Editing a minibinder against methylated-DNA--protein-cysteine methyltransferase

The target is methylated-DNA--protein-cysteine methyltransferase from Laurasiatheria.

Target sequence: MDKTCEMNYKVVDSPLGEIEISACEQGVHEIRLHGGKTPDAPPLPELLGCPGEMTAPLKQCVAWLDAYFHEPAALKDLPLPAIHHPVFQRDSFTRQVLWKLLKVVRLGETVSYRQLAALAGRPRAARAVGGAMRTNPLPILIPCHRVVCSSGAVGNYSAGRATKEWLLAHEGRLAEKPSYEFGLNGSFPRAEGGGSSSGPSPSPAAADLCALQMEGDDRA

Starting binder sequence: PISAAGLAGYIADFAYETKNKELKKELLALVDLFEEVDAKERYKLAKAFYKKVKKKYGAEELDFSNFQ

A model of the two together, with the target as the first chain:
């Protein structure tokens, strides 16, 4: 971050607890999830800033998150908030992965780490996709929770596995609730890795991708 | 502590950012190799690769020193 952004902050309540949002006039920088736990550290003092003083990107992000949790059908009518985090200003693998994820994997869908690697143009870089998920500054908005193991296992999440499971269940209920006739005999709206594309068992390196891939990702 | 995903992601990002086509090819090959080996071997490979790259392309192109 070489340039100085005038940051504005907002804390919103959600089913996942308080969510902290930071943005400048050019876009949203960060969304922080606390994993449903009481935060160990207090919010930054700036997060208690002046009431009613929100930039357009911050207002858009607040509205978008509110719709995501409480009225997901309205998301189609909301503009995606502009994004202004440095990771999106570099021509990096992480940027390509995060943008591909944002554009391709819709609410209620999931992909495996390997599938996302292929979508990003590097089918043998699933482990590096896991690294990109760890660096996502905008969880939920950029839906890294929708990236799961090929086996169907949920895997780790920077805000904790319980939070990831909640988000997936939330999105799964929406696919079930409006009309179940389509899901009666048709496709499964959930991310079932179910081995549908797998003939032989995955290689040991592929199996290592999920639980063991995240083994060094402790929350120190 | 360096996670396997963190290391692979860092190497992949650097490979995408570099303008050196030969270095890019070597970095991406290393990312692919990481799918075939365990975490300890990945770390050893990354350190050995860093030494080679530093001699061949210069220290300023790549810095694995943050991976301890």
């Amino acid at each position: 971050m070489d340039k100085t952004c005038e940051m504005n902050y907002k804390v919103v309540d959600s089913p996942l607890g308080e969510i902290e949002i930071s943005a400048c006039e050019q876009g949203v920088h960060e969304i922080r999830l606390h994993g449903g736990k009481t935060p160990d550290a207090p919010p930054l003092p700036e997060l208690l800033g002046c009431p009613g003083e929100m930039t357009a990107p911050l207002k858009q992000c607040v509205a978008w998150l509110d719709a995501y949790f409480h009225e997901p059908a309205a998301l189609k009518d909301l503009p995606l908030p502009a994004i202004h985090h440095p990771v999106f200003q570099r021509d990096s693998f992480t940027r390509q992965v995060l943008w591909k994820l944002l554009k391709v994997v819709r609410l209620g869908e999931t992909v495996s780490y390997r599938q996302l690697a292929a979508l990003a143009g590097r089918p043998r870089a699933a482990r590096a996709v896991g690294g990109a998920m760890r660096t996502n500054p905008l969880p939920i908005l950029i839906p890294c929770h929708r990236v799961v193991c090929s086996s169907g296992a949920v895997g780790n999440y920077s805000a904790g596995r319980a939070t990831k499971e909640w988000l997936l269940a939330h999105e799964g209920r929406l696919a079930e609730k409006p009309s179940y006739e389509f899901g009666l005999n048709g496709s499964f709206p959930r991310a079932e890795g179910g081995g549908s594309s797998s003939g032989p068992s995955p290689s040991p390196a592929a199996a290592d991708l999920c639980a063991l891939q995240m083994e060094g990702d402790d929350r120190a | 502590p360096i996670s396997a995903a963190g290391l692979a992601g860092y190497i992949a990002d650097f490979a995408y950012e570099t303008k050196n086509k030969e270095l890019k090819k070597e970095l991406l090959a290393l990312v692919d190799l990481f799918e075939e080996v365990d975490a300890k071997e990945r770390y050893k490979l990354a350190k050995a690769f860093y030494k080679k790259v530093k001699k061949k392309y210069g220290a300023e192109e790549l810095d694995f020193s943050n991976f301890q």

All structures and binding outcomes here are computational estimates, and none has been measured.

Round 1 applies A4S/A12V/L28A to the starting binder, the initial parent sequence, and gives a far poorer predicted binder. In the parent, A12 rests against target F93 and L28 against target R122, while A4 only grazes target R127. The variant cannot be placed reliably. Valine may crowd F93, or alanine may leave a gap beside R122, but the edits cannot be judged separately.

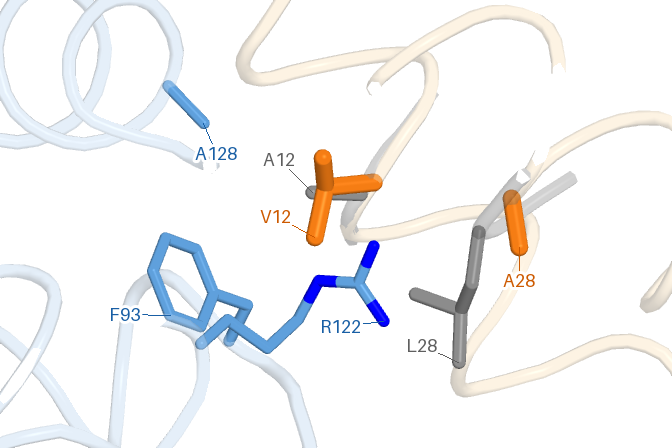
A12V and L28A near target F93, R122 and A128, with old side chains gray, new ones orange and target residues blue. These views use one predicted model apiece and draw its polar contacts as dashes; a bond that most other predictions lack is treated as absent in the text.

Round 2 tries V31I/D32S/E35K, which the calculation strongly disfavors. On the binder's second helix, V31 touches target A125, while D32 and E35 form salt bridges with target R122 and R127. No dependable bound model emerges, plausibly because one negative charge is removed and another reversed opposite these arginines.

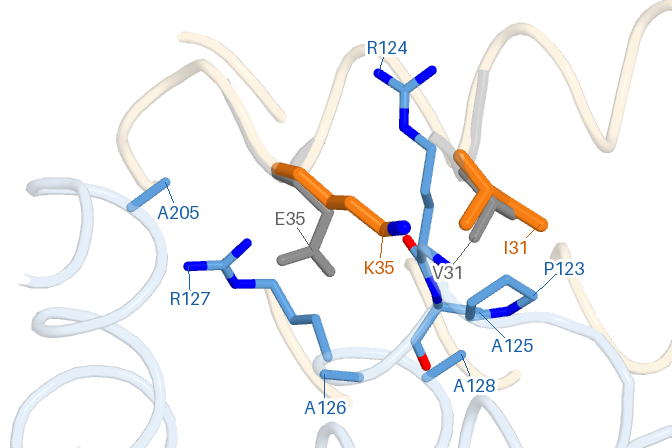
E35K and V31I overlaid on the parent pose, near target R124, A125 and R127.

In round 3, Y16T scores about level with the parent sequence. The tyrosine, on the first helix, lies against target S92, F93, Q96 and R122. Threonine keeps S92 and F93, and binder E35 gains contact with target A125. The ring's longer reach seems dispensable here, but the edit is not kept.

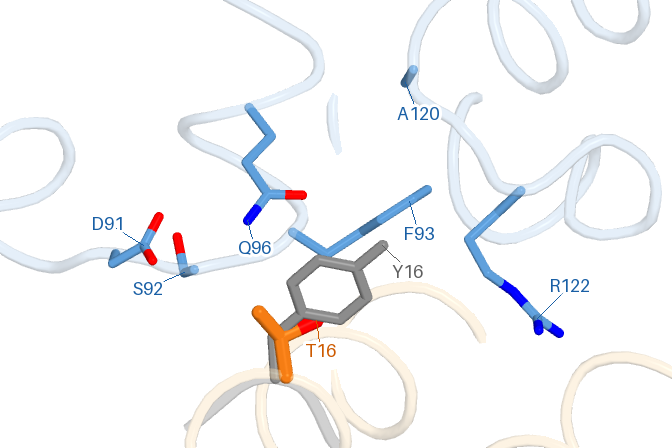
Y16T with target S92, F93, Q96 and R122.

Round 4 makes A5V, and predicted binding is essentially unchanged. Both side chains sit against target G130, so the extra bulk fits without finding a new partner. The parent sequence stays.

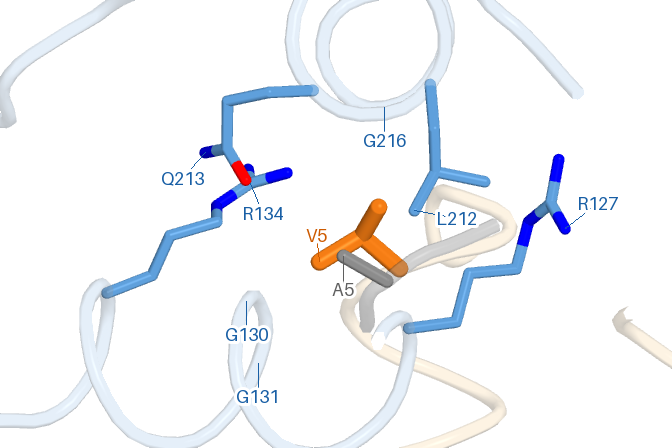
A5V near target R127, G130, G131 and R134.

With Y16F/L28I/E35D/R42K in round 5, the modelled interface deteriorates sharply. In the parent, binder Y16 and L28 touch target R122, and binder E35 and R42 meet target R127. Each edit is conservative, yet the variant's placement becomes uncertain. One possibility is that aspartate is too short to preserve E35's salt bridge and its hydrogen bond to the R127 backbone.

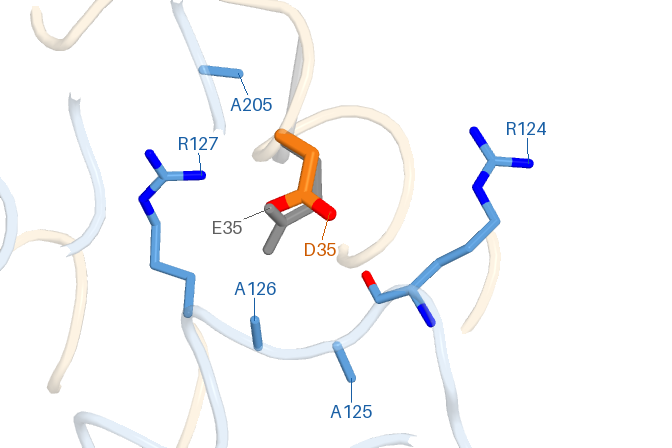
E35D overlaid on the parent pose, beside target R124, A125, A126 and R127.

Round 6 combines S3Y/L28D/D32N/E35R and scores far below the parent sequence, with no trustworthy complex. The edits replace binder S3, which hydrogen-bonds to target R134, the leucine against target R122, and the acids paired with target R122 and R127. An arginine facing this positive patch is a likely liability, though not an isolated one.

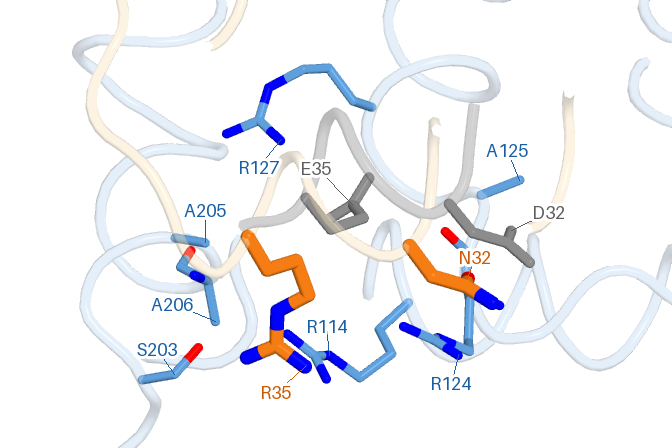
E35R and D32N overlaid on the parent pose, near target R114, R124 and R127.

Round 7 tests E36K, which is expected to reduce affinity greatly. Binder E36 forms a salt bridge with target R124, and with lysine there the model finds no convincing arrangement. This lone edit suggests that turning attraction into repulsion at the arginine patch can upset the whole interface.

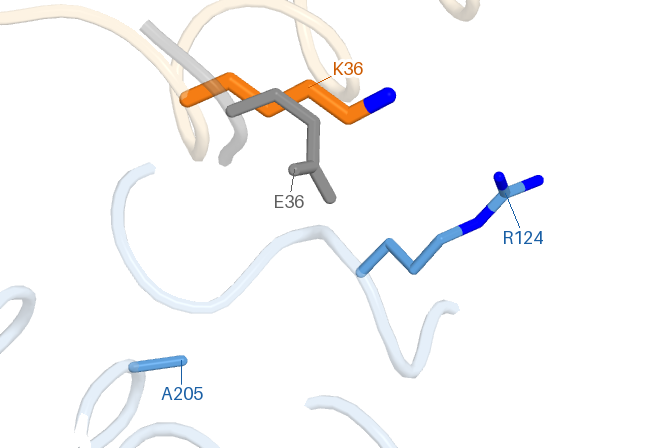
E36K with target R124 and A205.

A8I, in round 8, yields a much poorer predicted binder. Binder A8 tucks against target R127 and A128, and the isoleucine variant has no reliable docked position. The first helix probably lies too close to the target here for a large, branched side chain.

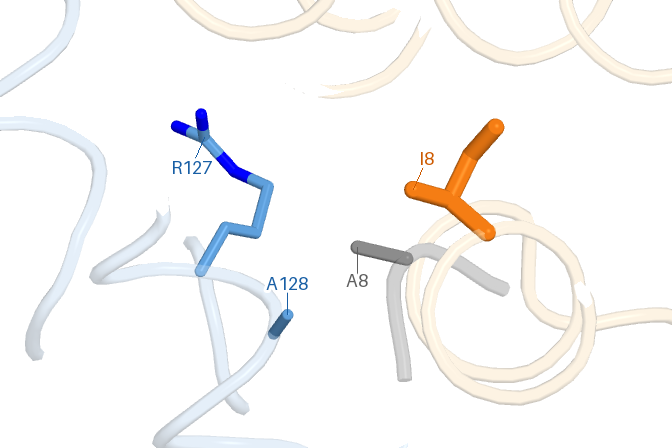
A8I overlaid on the parent pose, against target R127 and A128.

Round 9 brings A5F/A8V/Y16L/R42M, and the calculation heavily disfavors it. The parent residues touch target G130, A128, F93 and R127, respectively, but the variant's contacts cannot be read with confidence. Crowding at binder position 8 would fit round 8, although the other edits may contribute.

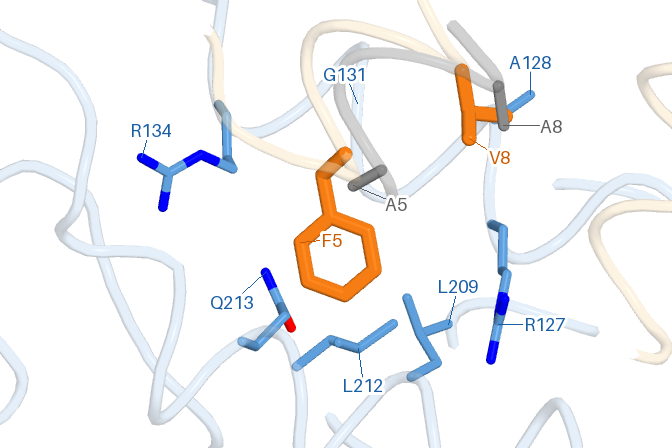
A5F and A8V near target R127, A128, G131 and R134.

Round 10 introduces A39D, and the modelled interface improves. On the binder's third helix, alanine only brushes target E215, and aspartate only brushes target L212. These contacts do not explain the gain, though added negative charge may suit the arginine-rich surface. This variant becomes the parent sequence.

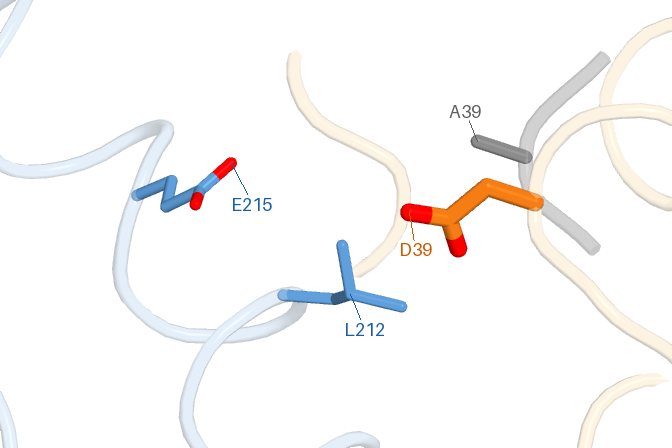
A39D with target L212 and E215.

In round 11, A5D makes no clear difference to predicted binding. Aspartate keeps the contact with target G130 and adds a salt bridge to target R127. An exposed ion pair may barely repay the cost of displacing water. The edit is not retained.

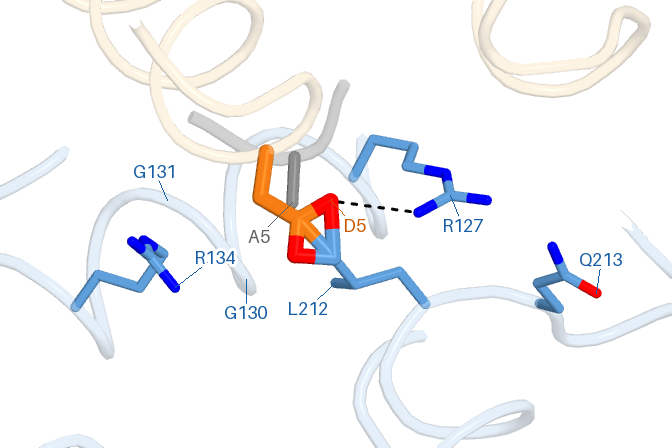
A5D near target R127, G130 and R134.

Round 12 applies P1Q/A5D/G6S/R42F and produces a better predicted binder. Binder D5 pairs with target R127, and S6 hydrogen-bonds to target R134, which glycine hardly reached. Neither F42 nor either residue at position 1 makes lasting contact with the target. Removing binder R42, however, takes a positive charge away from target R127, which now pairs with binder D39 and touches F34 while losing contact with A8. Relieved repulsion is a plausible explanation, but only A5D has been tried alone, without benefit. All the edits carry forward.

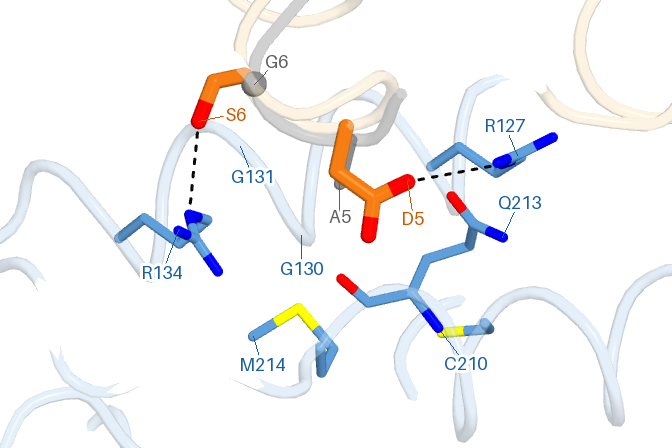
A5D and G6S near target R127, G130, G131 and R134.

Round 13 makes Y16Q, which scores below the new parent sequence. Glutamine stays against target S92 and hydrogen-bonds to target Q96, but leaves target F93 and R122. Binder D5 and A8 also shift their contacts. The tolerated threonine of round 3 kept F93, albeit in an earlier parent, so losing that nonpolar contact may be the cost.

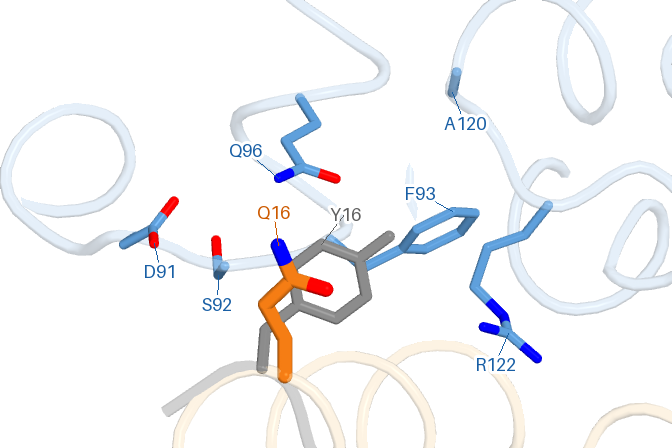
Y16Q with target S92, F93, Q96 and R122.

Round 14 tries D13A/E17K/F34W/D39L, and a large drop in affinity is expected. In the parent, binder D13 hydrogen-bonds to the target backbone at F93 and T94 and to the T94 side chain. Binder E17 pairs with target R90, D39 pairs with target R127, and F34 lies against that same arginine. The variant has no credible bound structure, perhaps because so many acidic anchors disappear together.

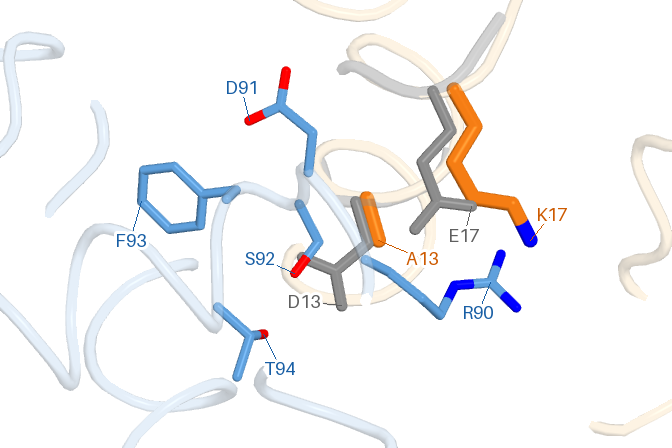
D13A and E17K overlaid on the parent pose, near target R90, S92, F93 and T94.

For Y16I/E17R/D32T in round 15, the modelled interface deteriorates severely, leaving the binder's position unresolved. The edits remove the ring against target F93 and the acids paired with target R90 and R122. Repulsion between the new arginine and target R90 is one possible cause.

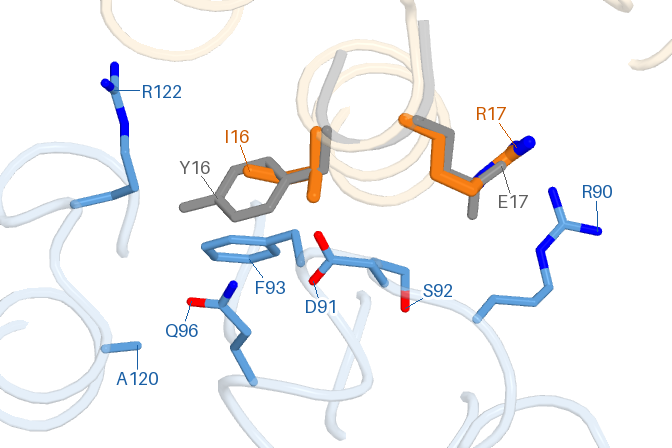
Y16I and E17R overlaid on the parent pose, near target R90, F93 and R122.

Round 16 combines G9A/D32E/F34Y, which the calculation favors. Binder G9 scarcely touches target A128, whereas alanine settles against target G131 and may also steady the helix. The longer E32 keeps the salt bridge to target R122 and adds one to target R124, while Y34 retains the ring contact with target R127. Binder D5 moves from target R127 to G130, G131 and R134, and S6 loses its hydrogen bond. Closer packing and broader charge pairing could both help, and the edits are kept together.

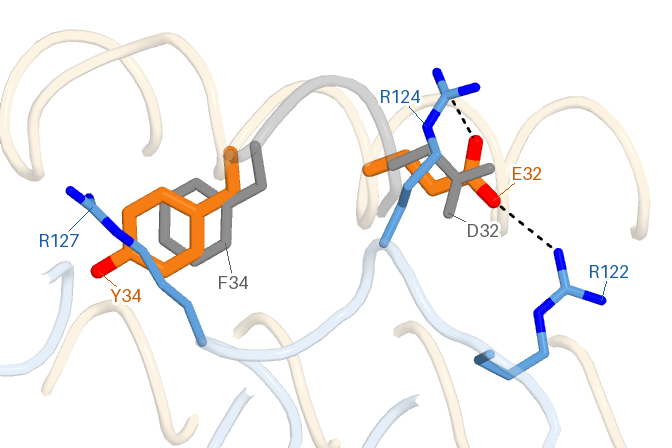
D32E and F34Y with target R122, R124 and R127.

The round 16 variant is the best design overall. It carries P1Q/A5D/G6S/G9A/D32E/F34Y/A39D/R42F, has a confidently modelled interface and is a far better predicted binder than the start.

Final binder sequence: QISADSLAAYIADFAYETKNKELKKELLALVELYEEVDDKEFYKLAKAFYKKVKKKYGAEELDFSNFQ

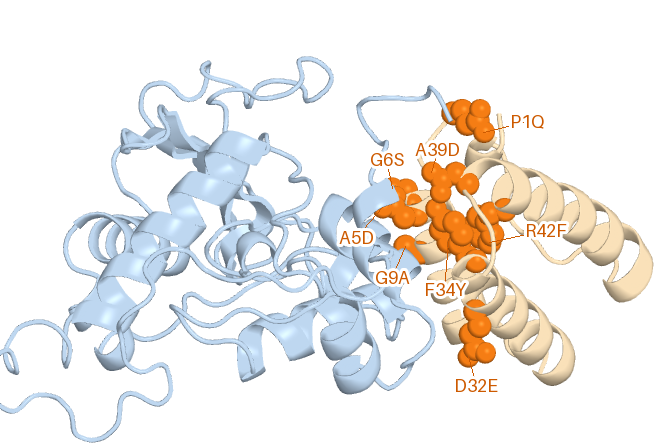
The final complex, with the target pale blue, the binder pale orange and side chains that differ from the start as orange spheres.

Against this target, the predictions favor acidic side chains facing its arginines. In the final model, binder D5 pairs with target R134, E17 with R90, E32 with R122 and R124, E35 with R114, and D39 with R127. Binder D13 and E35 also hydrogen-bond to the target backbone, at F93 and T94 and at A126 and R127, respectively. Most of these roles are inferred from contacts and combined edits, and an extra salt bridge does not guarantee a predicted gain.

Where the first helix lies close to the target, the models favor small residues, with binder A8, A9 and A12 against target A128, G131 and F93. Binder position 16 appears to need contact with target F93, which tyrosine or threonine supplies. Binder L28, V31 and Y34 add packing against target R122, A125 and R127. The calculations argue against a bulky side chain at binder position 8, glutamine at 16 and lysine at 36, and, less directly, against positive charges at 17 and 35.